Interviewer: What kind of surface does this nanobody cover?

Designer: A patch of strands and loops where acidic side chains lie beside hydrophobic ones. The target is an Armatimonadota protein containing the N-terminal domain of an F1/V1/A1 ATPase alpha/beta subunit. All structures and outcomes here are computed, not measured.

Interviewer: Each chain is numbered sequentially, with no antibody numbering scheme.

The target is: MVVGKIWRISGPLVIAENMKGAQVYEVVEVGDEALIGEIIGLEGDRAIIQVYEDTGGLTVGEKVVGTGKPLLPY

The starting nanobody is: QVQLVESGGGLVRTGGSLRLSCAASGSISSDVLWKWYRQAPGLQREWIATIRSQGPNRYASSVEGRFTGSRENEETVYLYLNNLEPEDTAVYYCEVVEKGILKRYWGQGTQVTVSS

This is the structural model for those sequences.
């Protein structure tokens, strides 16, 4: 289980660090609130995450928890 | 279709305690997040707790140490409200998020009123 931290917040995009072992398309829980997001890119140990909920309550340094699973196919 | 029903609200004096419950009707997966929010009149809805099936629960700083969430089973969670203050007066809502399919379900809320 990958556990990283929010490094940057830009609207619906969140960049997390310490995400080594995470995968593109992996569903992640973002922040203490556990907003649902999806990794759309990886750069080194950083993940670029599309968050599907309002990010207005997030702050830098909050945890990001990987699920190890993509969205379920239909 | 899943329906959520909150219950357990009521009138209580400052320093008192309540136990809220949120029960799901219908089938939900075991890999969900249970969240509690509250909304006082004229204010924005405030996140207060996230209860996970795996891993530690998380709480907003305004309630940490006083509120405790627990999962009764796959379809019911509780929120224990302790040492209540008048500022905790609000309608309390639960939400279930099915992570794998990005489905979210809300209840209609239960009123908590804390008198001085």
């Amino acid at each position: 289980m990958v556990v990283g931290k929010i490094w940057r917040i830009s609207g619906p995009l969140v960049i997390a660090e310490n995400m080594k072992g995470a995968q593109v398309y992996e569903v992640v829980e973002v922040g203490d609130e556990a907003l649902i997001g999806e990794i759309i890119g990886l750069e080194g140990d950083r993940a670029i995450i599309q968050v599907y909920e309002d990010t207005g309550g997030l702050t830098v340094g909050e945890k990001v928890v990987g699920t190890g699973k993509p969205l379920l196919p239909y | 279709q899943v329906q959520l029903v909150e219950s357990g609200g009521g009138l209580v004096r400052t320093g008192g305690s309540l136990r809220l419950s949120c029960a799901a009707s219908g089938s939900i997966s075991s890999d969900v997040l249970w969240k509690w929010y509250r909304q006082a009149p004229g204010l924005q809805r405030e996140w207060i707790a996230t209860i996970r099936s795996q891993g530690p629960n998380r709480y907003a700083s305004s309630v940490e140490g006083r509120f405790t969430g627990s999962r009764e089973n796959e379809e019911t969670v509780y929120l224990y409200l302790n040492n209540l203050e008048p500022e905790d007066t609000a309608v309390y809502y639960c939400e279930v998020v099915e992570k794998g399919i990005l489905k979210r379900y809300w209840g209609q809320g239960t009123q908590v009123t804390v008198s001085s």

Every mutation is in the binder, and each variant is compared with the running best. What does Gly55Val do?

Designer: It is predicted to be tolerated, with no real gain. Gly55 in CDR2 has no steady contact, while valine reaches the target's Met1. That hydrophobic contact seems to add little, and the starting design remains the running best.

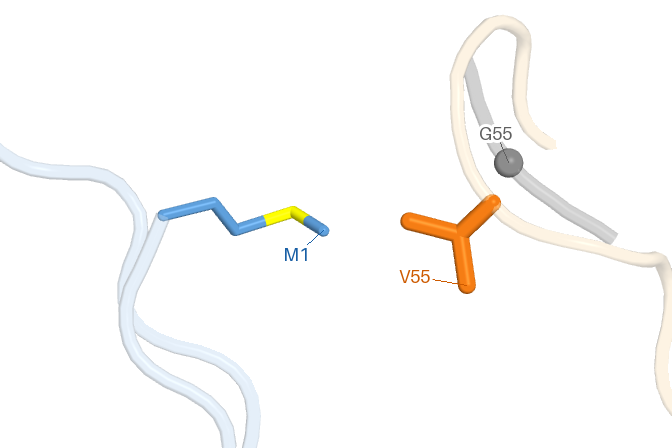
Gly55Val beside the target's Met1, with the old side chain gray, the new one orange and target residues blue, as in all close-ups. Each close-up shows one of several predicted models, with close polar atoms joined by dashes; a bond that most other predictions lack is treated as absent in the text.

Interviewer: And Leu33Tyr, in CDR1?

Designer: It is predicted to be severely damaging. Leucine rests against the target's Glu29 and Ala34, whereas the tyrosine variant has no reliable pose. The ring may be too bulky for that spot.

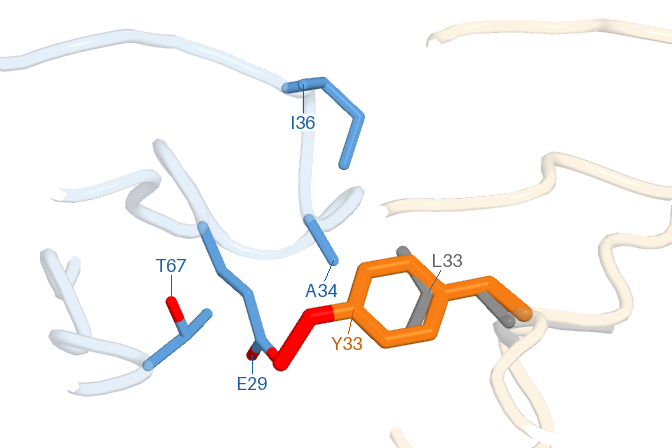
Leu33Tyr with the target's Glu29, Ala34, Ile36 and Thr67.

Interviewer: What about Leu102Ile, in CDR3?

Designer: It ranks about level. Both isomers lie against the target's Ile36, Tyr52 and Leu71, so this hydrophobic patch appears to accept either branching pattern. Leucine stays.

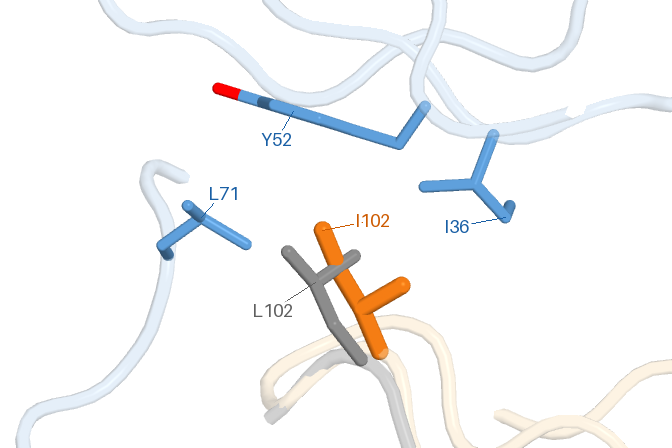
Leu102Ile with the target's Ile36, Tyr52 and Leu71.

Interviewer: How does Leu33Trp fare?

Designer: Predicted affinity decreases sharply. As with tyrosine, leucine's fit against the target's Glu29 and Ala34 gives way to an uncertain pose. Together they suggest limited room for large aromatics.

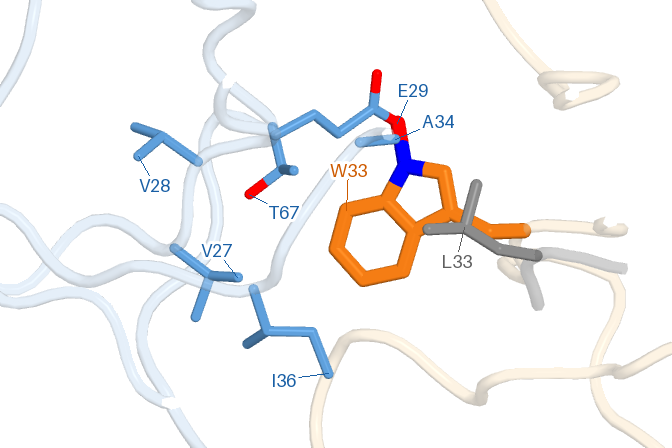
Leu33Trp with the target's Val27, Val28, Glu29, Ala34, Ile36 and Thr67.

Interviewer: What happens with Lys99Pro?

Designer: Predicted affinity is essentially unchanged. This CDR3 lysine touches the target's Ile36 and forms a salt bridge with its Glu29; proline keeps only the Ile36 contact. The bridge may be dispensable, or proline's rigidity may compensate. Lysine is retained.

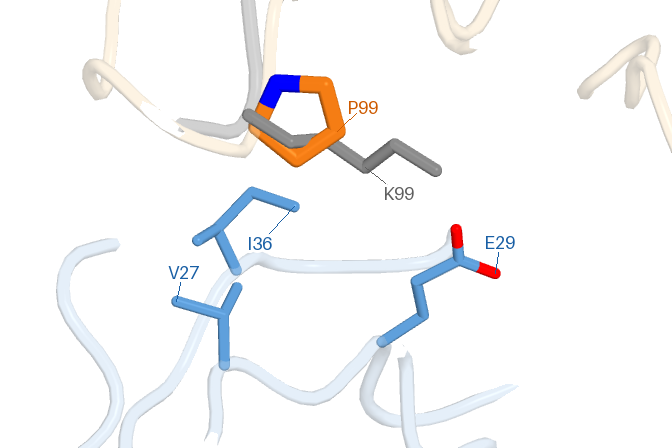
Lys99Pro with the target's Val27, Glu29 and Ile36.

Interviewer: And Arg58Ser, in CDR2?

Designer: It is predicted to stabilize the complex and becomes the running best. Arginine leans on the target's Asp32 but puts positive charge near the target's Lys63. Serine keeps the Asp32 contact and adds a hydrogen bond to its backbone. That bond and the removed repulsion plausibly explain the gain.

There are shifts elsewhere: the binder's Lys35 settles against the target's Ala34 and loses its salt bridge to Glu53, while the binder's Arg52 now lies near Lys63.

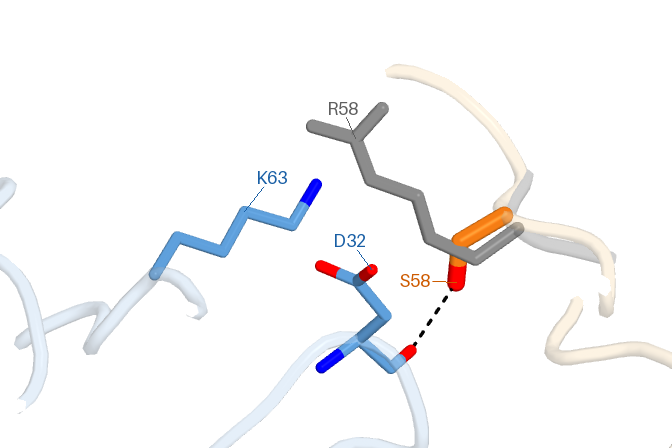
Arg58Ser with the target's Asp32 and Lys63.

Interviewer: What does Val97Met + Lys99Leu do in CDR3?

Designer: The pair ranks lower. Both positions still touch the target's Ile36, but position 99 loses its salt bridge to Glu29. The binder's Tyr37 and Ile101 lose contact with the target's Glu33 and Leu72, respectively, though the binder's Asp31 gains a bridge to the target's Lys69. Proline gave up the Glu29 bridge without penalty, so that loss is an insufficient explanation, and neither mutation can be singled out.

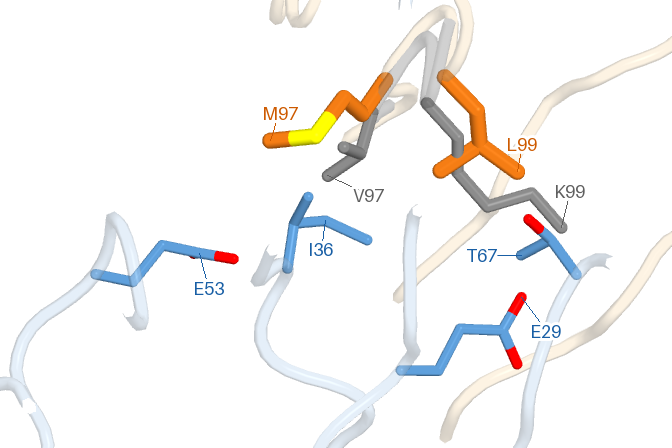
Val97Met + Lys99Leu with the target's Glu29, Ile36, Glu53 and Thr67.

Interviewer: How about Gly100Leu?

Designer: Predicted affinity increases, making this the running best. The CDR3 glycine offers only a backbone-to-backbone hydrogen bond with the target's Leu72. Leucine preserves it and also nestles against the target's Val27, Lys69 and Leu72. It probably covers nonpolar surface that glycine leaves bare, which can include the hydrocarbon stem of a lysine.

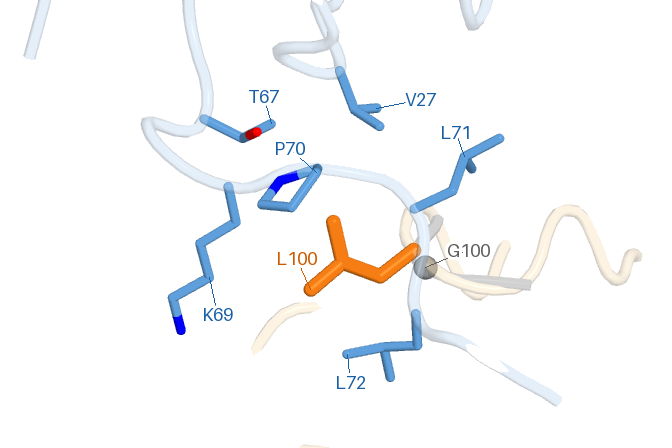
Gly100Leu with the target's Val27, Thr67, Lys69, Pro70, Leu71 and Leu72.

Interviewer: What comes of Gln54Glu, in CDR2?

Designer: It is predicted to be neutral and isn't kept. Neither side chain steadily touches the target, so the added charge has no obvious partner. Elsewhere, the binder's Lys103 meets the target's Tyr74, while the binder's Ile101 leaves the target's Leu72.

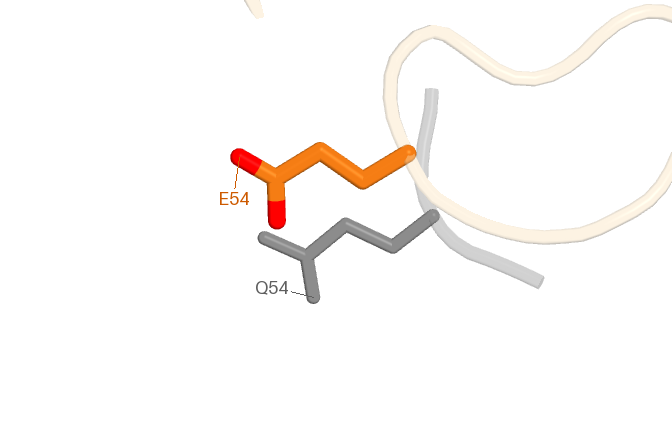
Gln54Glu, with no target residue close enough to draw.

Interviewer: And Ser58Ile?

Designer: It is predicted to destabilize the complex strongly. Isoleucine still touches the target's Asp32 but has no hydroxyl to bond with its backbone. Arginine lacks that bond too, so a small hydrogen-bonding side chain seems to suit this polar spot.

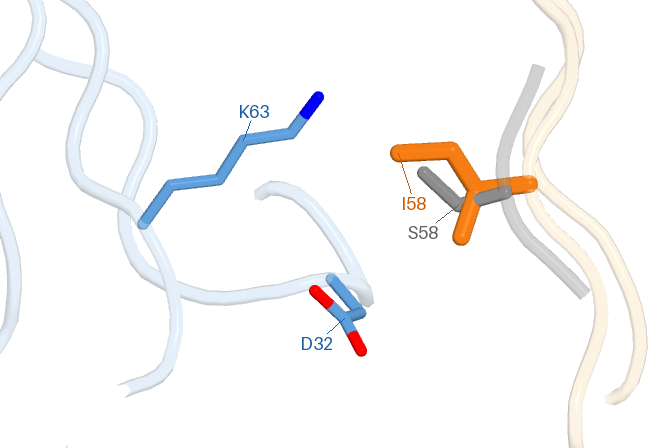
Ser58Ile with the target's Asp32 and Lys63.

Interviewer: What about Ser29Phe + Gly55Val?

Designer: This variant ranks higher and becomes the running best. Position 29, in CDR1, has no steady target contact before or after. Val55 now reaches both Met1 and Val65 of the target, and the binder's Arg52 is no longer close to the target's Lys63. Broader hydrophobic contact and less repulsion could help. However, Gly55Val alone was neutral in the starting design, and Ser29Phe isn't tested alone, so the credit belongs to the pair.

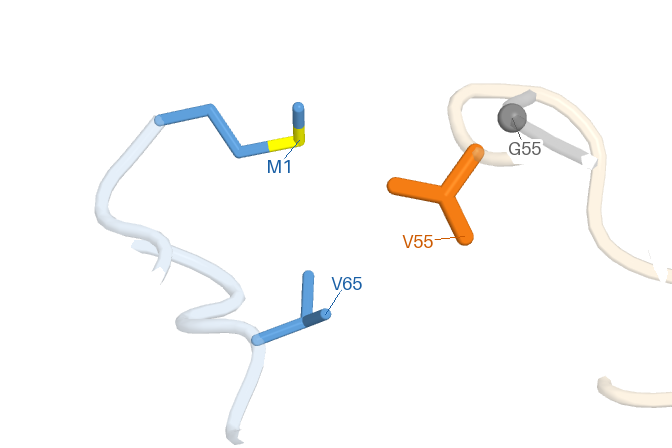
Gly55Val with the target's Met1 and Val65.

Interviewer: How does Lys35Val fare, in CDR1?

Designer: It ranks far lower. Lysine hydrogen-bonds to the backbone of the target's Glu33 and Ala34 and rests against Ala34. With valine, no dependable pose emerges. Short and nonpolar, its side chain cannot make those bonds, which suggests they anchor the interface.

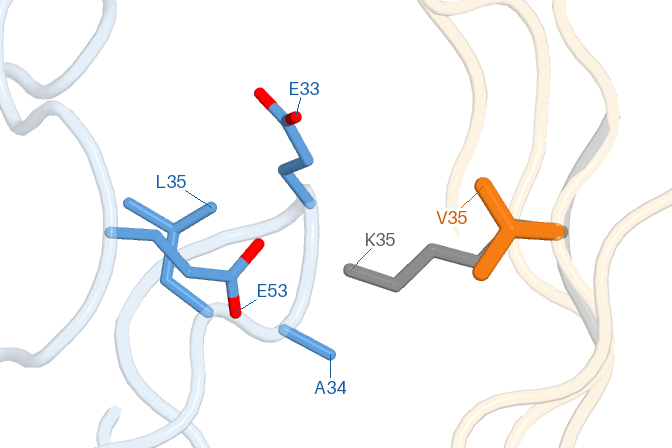
Lys35Val overlaid on the earlier design's pose, with the target's Glu33, Ala34, Leu35 and Glu53.

Interviewer: And Gln54Glu + Lys103Gln?

Designer: The combination is predicted to be tolerated, without benefit. Position 54 goes from grazing the target's Met1 to resting against it. In CDR3, Gln103 hydrogen-bonds to the target's Tyr74, where lysine has no steady contact. The binder's Ile101 again loses the target's Leu72, perhaps offsetting those additions. Neither mutation is kept.

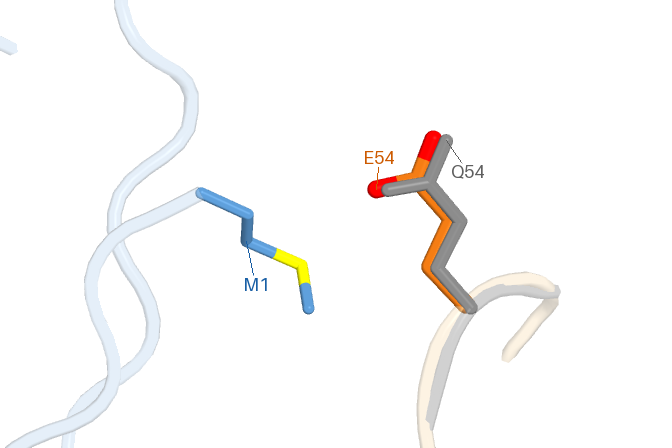
Gln54Glu with the target's Met1.

Interviewer: What does Leu33Phe + Thr50Ala do?

Designer: It is predicted to be damaging. Leu33 touches only the target's Ala34 in the running best; phenylalanine adds Glu29 and Ile36, and the binder's Lys99 picks up the target's Thr67. But Thr50 in CDR2 gives up its hydrogen bond to the target's Glu33 backbone, and alanine merely brushes Asp32 and Ala34. The lost bond, the larger ring or both could be responsible.

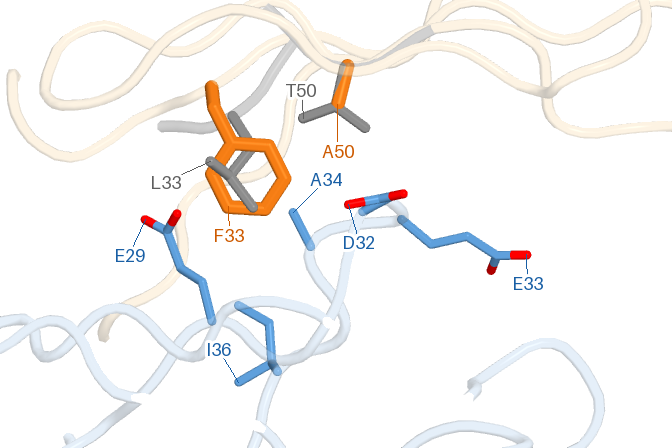
Leu33Phe + Thr50Ala with the target's Glu29, Asp32, Glu33, Ala34 and Ile36.

Interviewer: And Lys103Gln by itself?

Designer: Predicted affinity hardly moves, so lysine stays. Neither residue holds a steady contact here. The bond to the target's Tyr74 seen in the double mutant doesn't recur, so it looks unreliable.

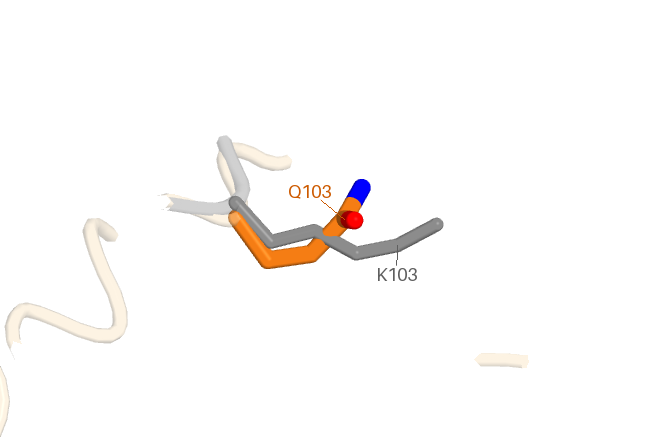
Lys103Gln, with no target residue near enough to draw.

Interviewer: What about Glu98Met, in CDR3?

Designer: It ranks about the same and isn't adopted. Neither glutamate nor methionine steadily engages the target, which probably explains why removing the charge matters so little.

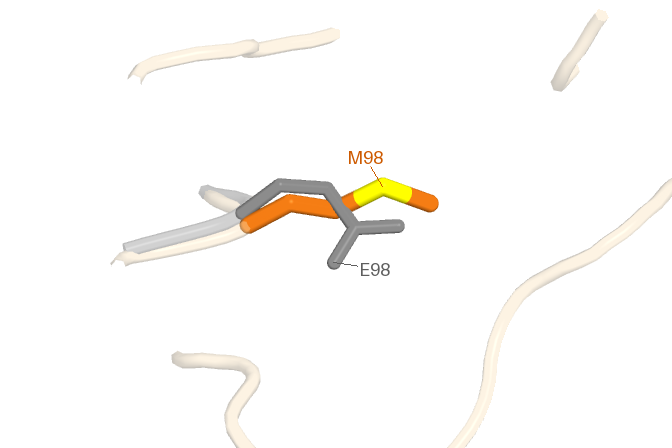
Glu98Met, with no target residue within drawing range.

Interviewer: How does Leu33Ala + Leu100Trp turn out?

Designer: Predicted affinity decreases greatly. Ala33 loses leucine's contact with the target's Ala34. Trp100 keeps the backbone bond and all of leucine's partners, adding the target's Thr67. Elsewhere, the binder's Tyr37 and Arg52 gain contact with the target's Glu33 and Glu29, respectively, but the binder's Val55 leaves the target's Val65, and the binder's Glu95 approaches the like-charged target Glu53. A gap at position 33 or crowding at 100 might shift the fit; this variant cannot separate them.

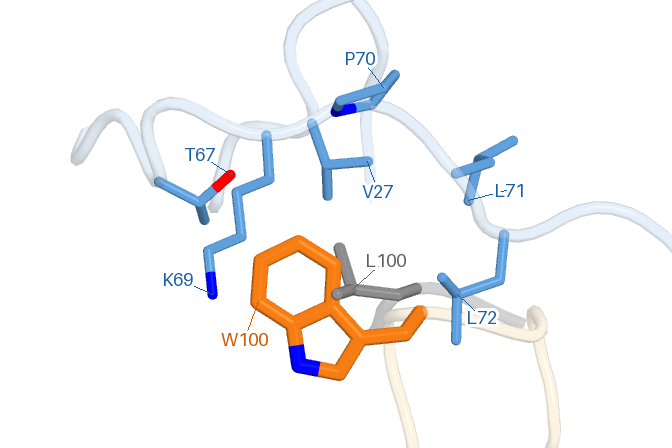
Leu100Trp with the target's Val27, Thr67, Lys69, Pro70, Leu71 and Leu72.

Interviewer: And Ser53Ala, in CDR2?

Designer: It is predicted to make no appreciable difference. Neither residue has a steady target contact, so the hydroxyl appears to contribute little. Serine stays.

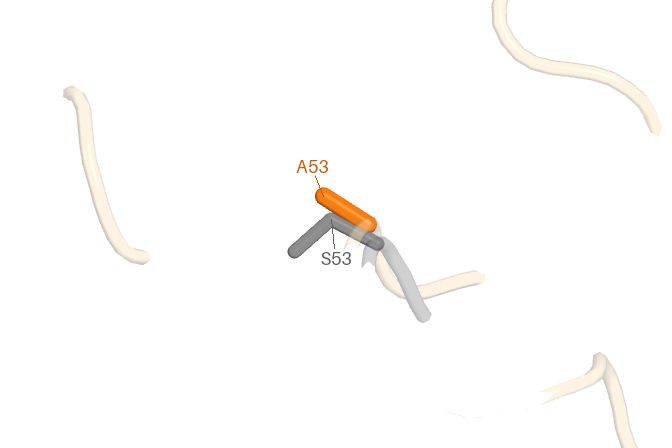
Ser53Ala, with no target residue close enough to show.

Interviewer: Which design is best overall?

Designer: The one carrying Ser29Phe + Gly55Val + Arg58Ser + Gly100Leu. It ranks far higher than the start, and its interface is predicted with confidence.

Its sequence is: QVQLVESGGGLVRTGGSLRLSCAASGSIFSDVLWKWYRQAPGLQREWIATIRSQVPNSYASSVEGRFTGSRENEETVYLYLNNLEPEDTAVYYCEVVEKLILKRYWGQGTQVTVSS

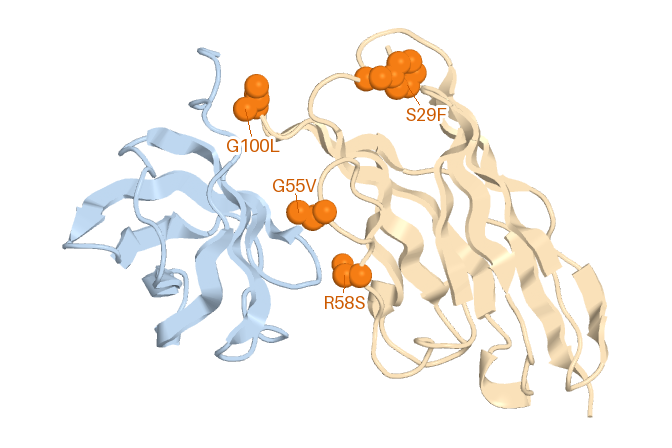
The whole final complex, with the target pale blue, the binder pale orange and side chains that differ from the start as orange spheres.

Interviewer: So what does this target want from a binder?

Designer: The predictions favor hydrogen bonds to the target's backbone from Asp32 to Ala34. The binder supplies them with a long lysine at 35 and small hydroxyl-bearing residues at 50 and 58, although Thr50 is never varied alone. Its framework Trp47 lies against the same stretch.

They also favor medium-sized aliphatic side chains: the binder's Leu33 against the target's Ala34, leucine or isoleucine at 102 against Ile36, Tyr52 and Leu71, and Leu100 against Val27, Lys69 and Leu72, with its backbone bond intact. The binder's Val55 covers the target's Met1 and Val65, but shows a benefit only in a variant that also introduces Phe29.

The binder's Arg52 and Lys99 pair with the target's Glu29, and its Arg104 with Glu53, though the bridge from 99 appears replaceable. Tested changes at binder positions 53, 54, 98 and 103 offer little.

The predictions argue against tyrosine or tryptophan at binder position 33, trading the hydrogen bonds at 35 or 58 for branched hydrophobic side chains, and probably placing positive charge near the target's Lys63.